The target is a phage tail assembly protein from Roseobacteraceae, possibly just one domain of it.

Target sequence: MFNIIERPTFTRTVKVRVPKDDGVDEQDFKATFNAMDDDAFNGLGMMDIEGTKEFLRQAVVSLDDLTGADGKPIPYSEEIREAVFKLAYARVALMGAFHNGMMGALPGN

Starting nanobody, numbered sequentially along the chain: QLQLVESGGGLVQAGGSMRLSCAASRNTEFMAVGWHRQAPGKQRELVAKILSILTEYADSVKGRFTISRDNTKNTVYLQMNSLKVEDTAVYYCAAFDFETEEEYWGQGTQVTVSS

All structures and binding outcomes here are computed predictions, not lab measurements.

The first mutant is Phe96→Pro in the binder's CDR3, where the phenylalanine lies against target Met47, Asp48 and Ile49. This change sharply weakens predicted affinity, so the starting design remains the current lead. The mutant cannot be placed reliably on the target. Proline removes the aromatic ring and constrains the backbone, and either could be responsible.

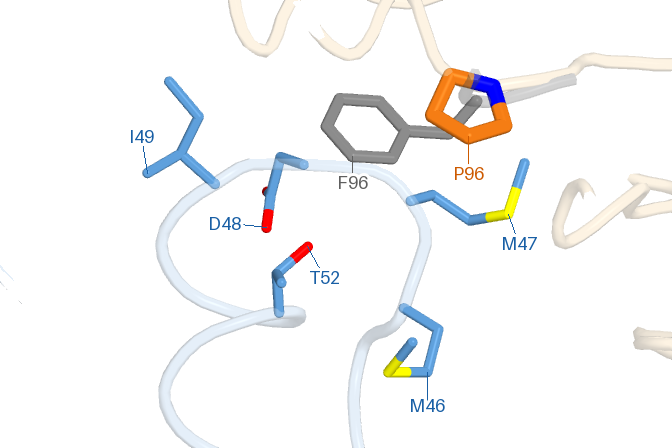
Phe96→Pro overlaid on the earlier pose, with the old side chain gray, the new one orange, and target residues including Met47, Asp48 and Ile49 blue. The close-ups each come from a single predicted structure, whose polar contacts are dashed; a bond that most other predictions lack is treated as absent in the text.

Phe30→Leu changes a CDR1 residue that rests on target His99. With leucine, predicted binding improves, and this becomes the current lead. Leu30 still meets His99, while binder Phe96 picks up target Met46 and binder Glu103 picks up Met47. The smaller side chain may let the nanobody settle more comfortably.

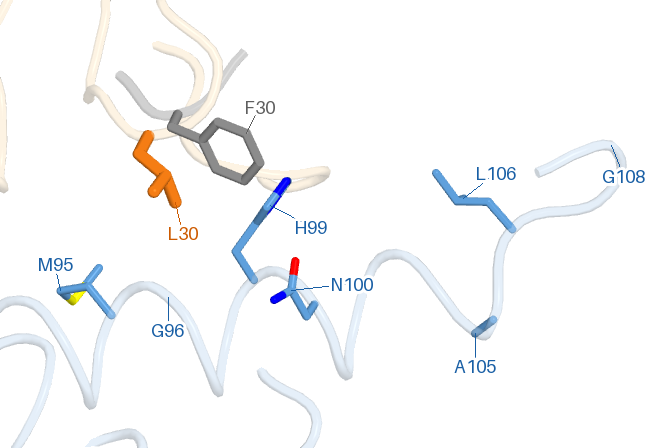
Phe30→Leu beside target Met95, Gly96 and His99.

Thr55→Arg + Glu103→Leu alters a CDR2 residue whose backbone hydrogen-bonds to target Asp38 and a CDR3 residue touching target Met47. The mutant is a stronger predicted hit than the current lead, so both changes carry forward. Both contacts persist, binder Leu30 gains target Gly96, and binder Phe96 loses Met46. Arginine may complement the acidic Asp38, and leucine may suit the greasy Met47, but their contributions can't be separated.

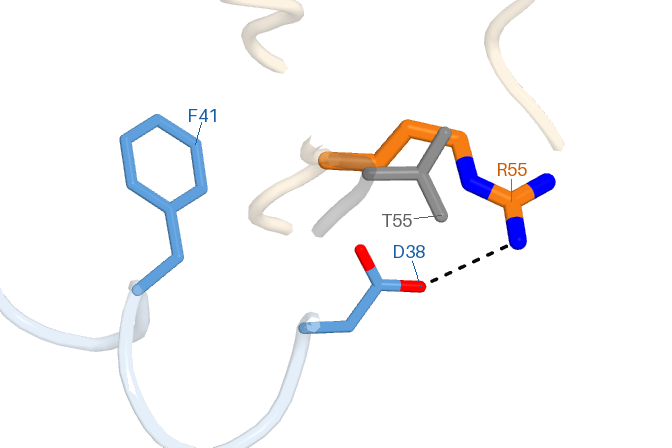
Thr55→Arg beside target Asp38 and Phe41.

Phe98→Ile + Glu99→Lys changes neighbors in CDR3: the ring contacts target Thr52 and Met95, and the glutamate contacts Val92. Against the current lead, the pair is predicted to make a much poorer binder. Ile98 keeps only Met95, and Lys99 just grazes Val92. Lost packing could explain this, as could a positive charge near target Arg91.

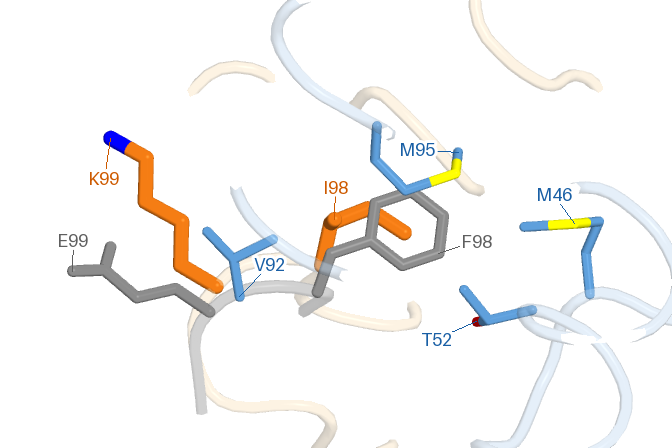
Phe98→Ile + Glu99→Lys with target Thr52, Val92 and Met95.

Phe98→Ile alone replaces the same ring over target Thr52 and Met95. The modeled complex suggests looser binding, though the loss is smaller than with the pair, implying that Lys99 adds its own cost. Ile98 reaches target Thr52, Arg91, Val92 and Met95, so contacts are not lacking. Perhaps a flat ring fits between these helices better than a branched chain.

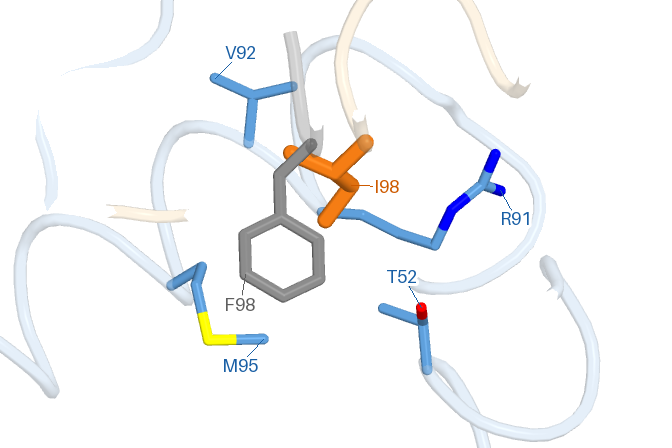
Phe98→Ile among target Thr52, Arg91, Val92 and Met95.

In Glu56→Gly + Phe96→Tyr, the CDR2 glutamate starts out against target Phe41 and Asn42, hydrogen-bonded to the Gly43 backbone, while the phenylalanine covers target Met47 through Ile49. Predicted affinity stays about the same, and the current lead is kept. Tyr96 holds Met47 and Asp48 and hydrogen-bonds to the Ile49 backbone. Gly56 makes little contact, but new hydrogen bonds from binder Lys49 to target Phe41 and from binder Tyr57 to target Asn42 may compensate.

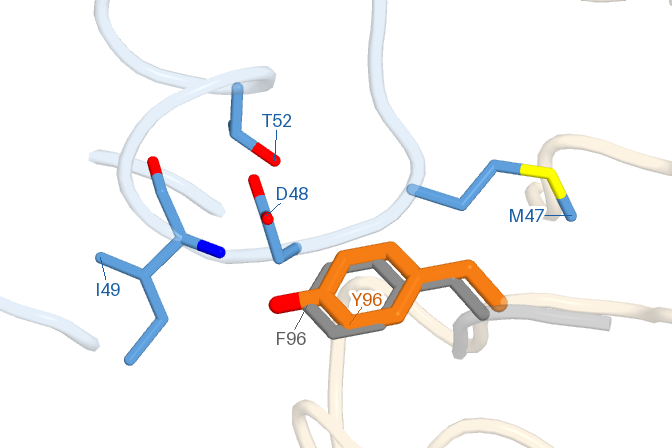
Phe96→Tyr against target Met47, Asp48 and Ile49.

Phe96→Ser puts a small polar residue where the binder's ring meets target Met47, Asp48 and Ile49. With serine, predicted binding weakens. Ser96 touches target Met46 and hydrogen-bonds to the Met46 and Met47 backbones, while binder Leu103 loses Met47. Those bonds apparently don't replace a broad aromatic surface.

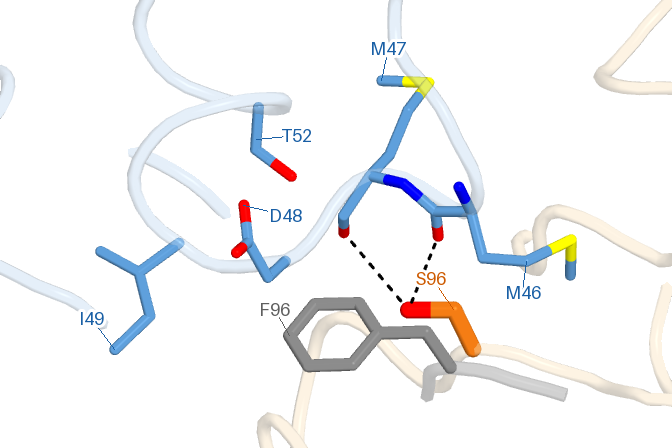
Phe96→Ser near target Met46, Met47, Asp48 and Ile49.

Val33→Asp changes a CDR1 residue that only brushes target Met47. The result is a weaker predicted hit than the current lead. Asp33 is just as peripheral, so its contacts don't explain the loss. A charge here might disturb the binder's own packing, and binder Leu30 does shift from target Met95 and Gly96 to His99.

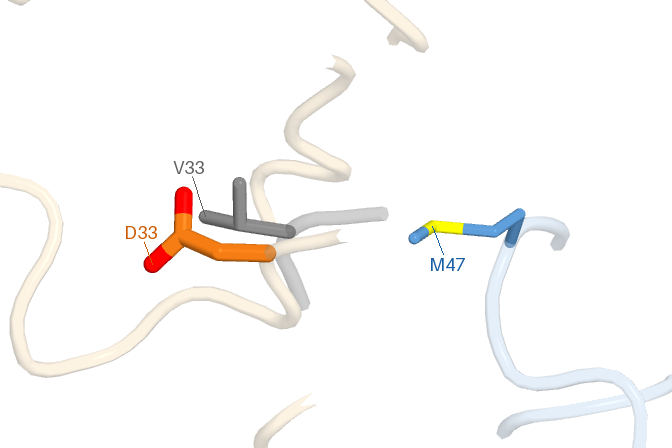
Val33→Asp near target Met47.

Phe98→Met + Glu101→Tyr replaces the CDR3 ring on target Thr52 and Met95, plus a glutamate that leans on target Ile49 and forms a salt bridge with Arg91. The pair is predicted to give a far poorer binder than the current lead. No dependable bound arrangement emerges. Losing both ring and charge pair is a plausible cause, but neither change is tested alone.

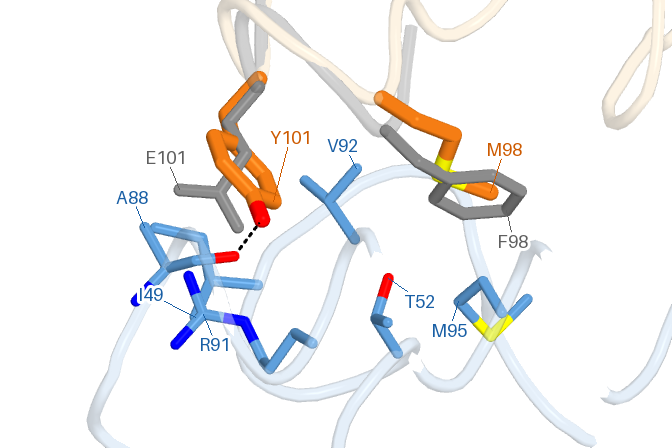
Phe98→Met + Glu101→Tyr with target Ile49, Thr52, Arg91 and Met95.

Leu54→Gly removes a CDR2 side chain that sits among target Met36, Asp37, Phe41, Phe55 and Phe98. The modeled complex suggests this loosens binding. Gly54 only skims target Asp37 and Asp38, binder Arg55 loses its backbone bond to Asp38, and binder Lys49 comes off Phe41. The leucine probably fills a hydrophobic hollow and steadies the surrounding loop.

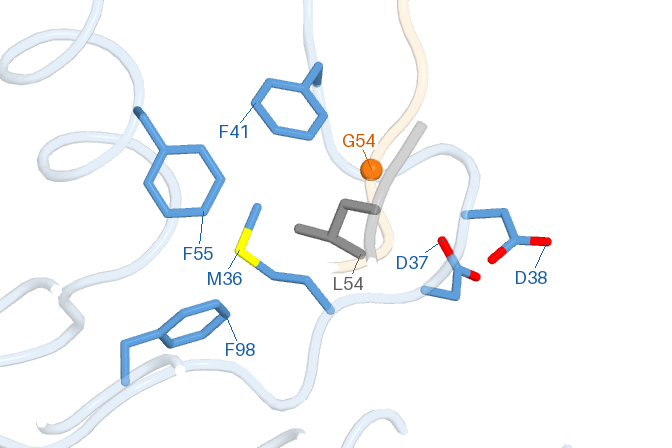
Leu54→Gly among target Met36, Asp37, Phe41, Phe55 and Phe98.

Ser52→Ala + Arg55→Thr changes a CDR2 serine that touches and hydrogen-bonds to target His99, and restores the starting residue beside target Asp38. Together they greatly weaken predicted affinity. Ala52 contacts target Met103 instead of His99, while Thr55 keeps the backbone bond to Asp38. The missing hydroxyl is a suspect, though this pair alone can't establish that.

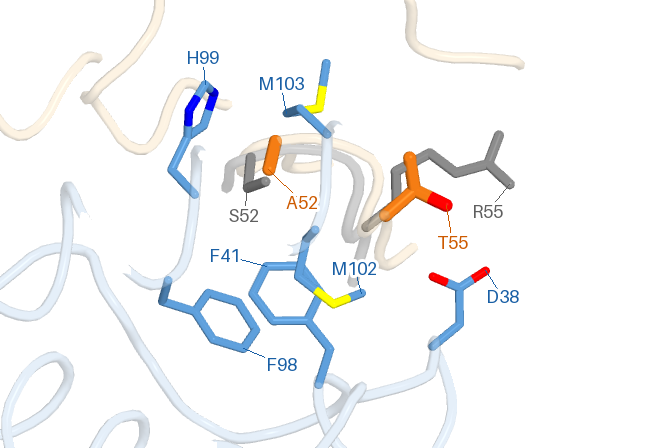
Ser52→Ala + Arg55→Thr with target Asp38, His99 and Met103.

Phe96→Arg swaps the CDR3 ring on target Met47, Asp48 and Ile49 for a long, positive side chain. With arginine, predicted binding weakens a great deal. Arg96 retains those neighbors and adds target Met46, but shows no salt bridge to Asp48. This largely nonpolar patch seems to prefer a ring to a flexible, charged chain.

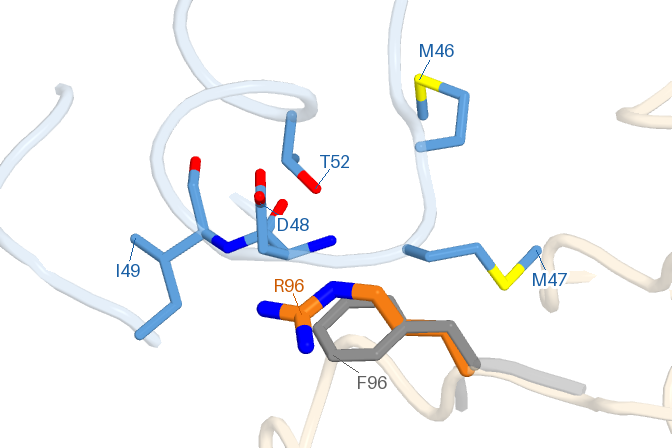
Phe96→Arg against target Met46, Met47, Asp48 and Ile49.

Phe96→Lys + Phe98→Tyr changes both CDR3 phenylalanines, one on target Met47 through Ile49 and the other on Thr52 and Met95. This is a much weaker predicted hit than the current lead. Its placement is too uncertain to read contacts from. Lysine may share arginine's problem at position 96, and the effect of Tyr98 itself is unknown.

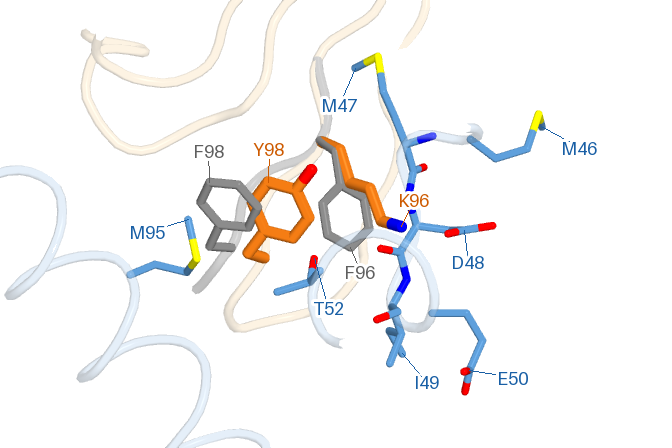
Phe96→Lys + Phe98→Tyr overlaid on the earlier pose, near target Met47, Ile49, Thr52 and Met95.

Ser52→Gly removes the binder side chain that hydrogen-bonds to target His99. Against the current lead, it is predicted to leave a far poorer binder. Gly52 has no consistent target contact, and neighboring binder Leu51 loses target Met95. Either the missing bond or a floppier CDR2 could be behind this.

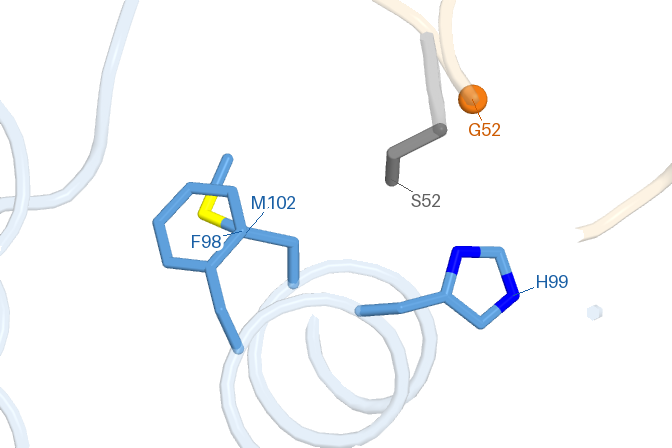
Ser52→Gly near target Phe98, His99 and Met102.

Leu51→Arg + Ile53→Leu alters the CDR2 leucine on target Phe41, Phe55 and Met95 and the isoleucine on target Met102. The modeled complex suggests much looser binding. Arg51 keeps Phe55 and Met95 and hydrogen-bonds to the backbone of target Gly51, but loses Phe41. Leu53 touches target Met102 and Met103. Burying a charge among hydrophobic residues seems the likelier problem, although neither change is isolated.

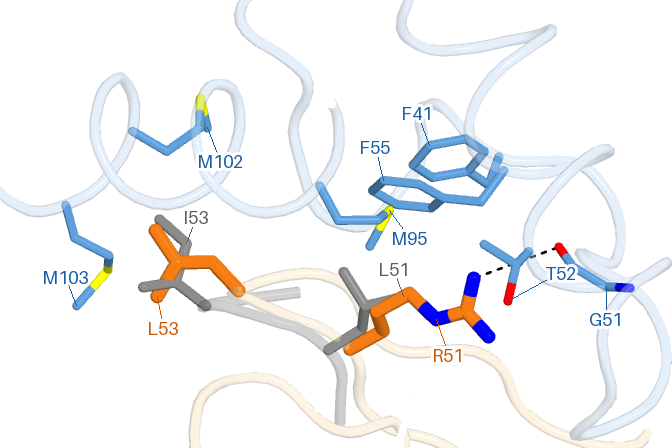
Leu51→Arg + Ile53→Leu with target Phe41, Gly51, Phe55, Met95 and Met102.

Ser52→Ala on its own removes just the binder hydroxyl that bonds to target His99. This sharply weakens predicted affinity. Ala52 makes only glancing contact with target His99 and Met103. Alanine is thus enough to account for the earlier result with Arg55→Thr. Since it lacks glycine's flexibility, the lost hydrogen bond is the simplest explanation for all the Ser52 mutants.

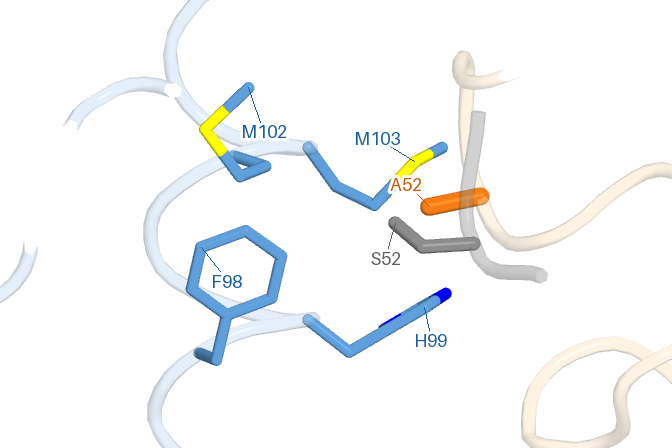
Ser52→Ala near target Phe98, His99, Met102 and Met103.

Leu51→Phe + Glu56→Gly changes the binder leucine on target Phe41, Phe55 and Met95, along with the glutamate contacting target Phe41, Asn42 and Gly43. With this pair, predicted binding improves, and the mutant becomes the current lead. Phe51 keeps the leucine's partners and adds target Met46 and Phe98. Gly56 hardly engages, but binder Lys49 gains hydrogen bonds to the target backbone at Phe41 and Asn42. Fuller packing by the ring is a plausible reason, given that Gly56 also appears in a neutral pair, but neither change is tested alone.

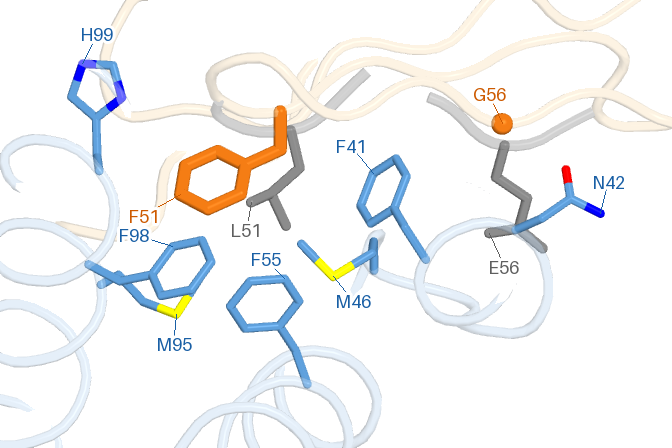
Leu51→Phe + Glu56→Gly with target Phe41, Asn42, Met46, Phe55, Met95 and Phe98.

That mutant is the best overall. It carries Phe30→Leu + Leu51→Phe + Thr55→Arg + Glu56→Gly + Glu103→Leu and is predicted to bind far better than the start, with a confidently modeled interface.

Final sequence: QLQLVESGGGLVQAGGSMRLSCAASRNTELMAVGWHRQAPGKQRELVAKIFSILRGYADSVKGRFTISRDNTKNTVYLQMNSLKVEDTAVYYCAAFDFETEELYWGQGTQVTVSS

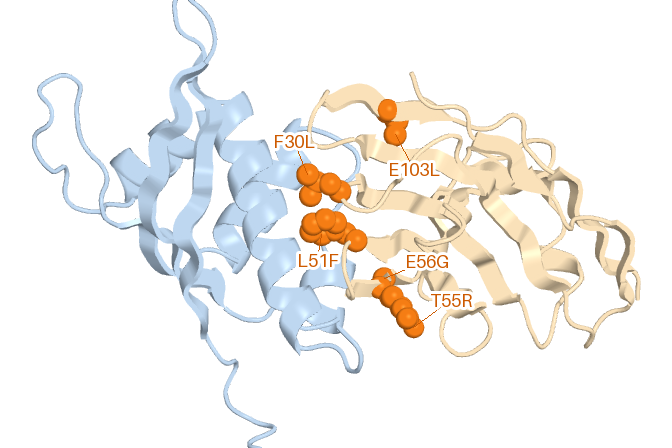
The final complex, with the target pale blue, the binder pale orange, and side chains that differ from the start as orange spheres.

For this target, the predictions favor hydrophobic packing from CDR2 and CDR3. In CDR2, that means a large nonpolar residue at 51, phenylalanine in the best design, and leucine at 54, both against target Phe41, Phe55 and Phe98. In CDR3, they favor an aromatic ring at 96 over target Met47 through Ile49, where tyrosine appears tolerated, and phenylalanine at 98 against target Thr52 and Met95.

The clearest polar preference is binder Ser52, hydrogen-bonded to target His99. The best design also keeps Glu99 on target Val92 and Glu101 paired with target Arg91, though these are only changed in combination. Leucine is favored over phenylalanine at binder position 30, while Arg55, Gly56 and Leu103 are supported only as members of pairs.

On the binder, the predictions argue against proline, serine or positive charge at 96, isoleucine at 98, alanine or glycine at 52, glycine at 54 and aspartate at 33, and probably also against arginine at 51 and lysine at 99.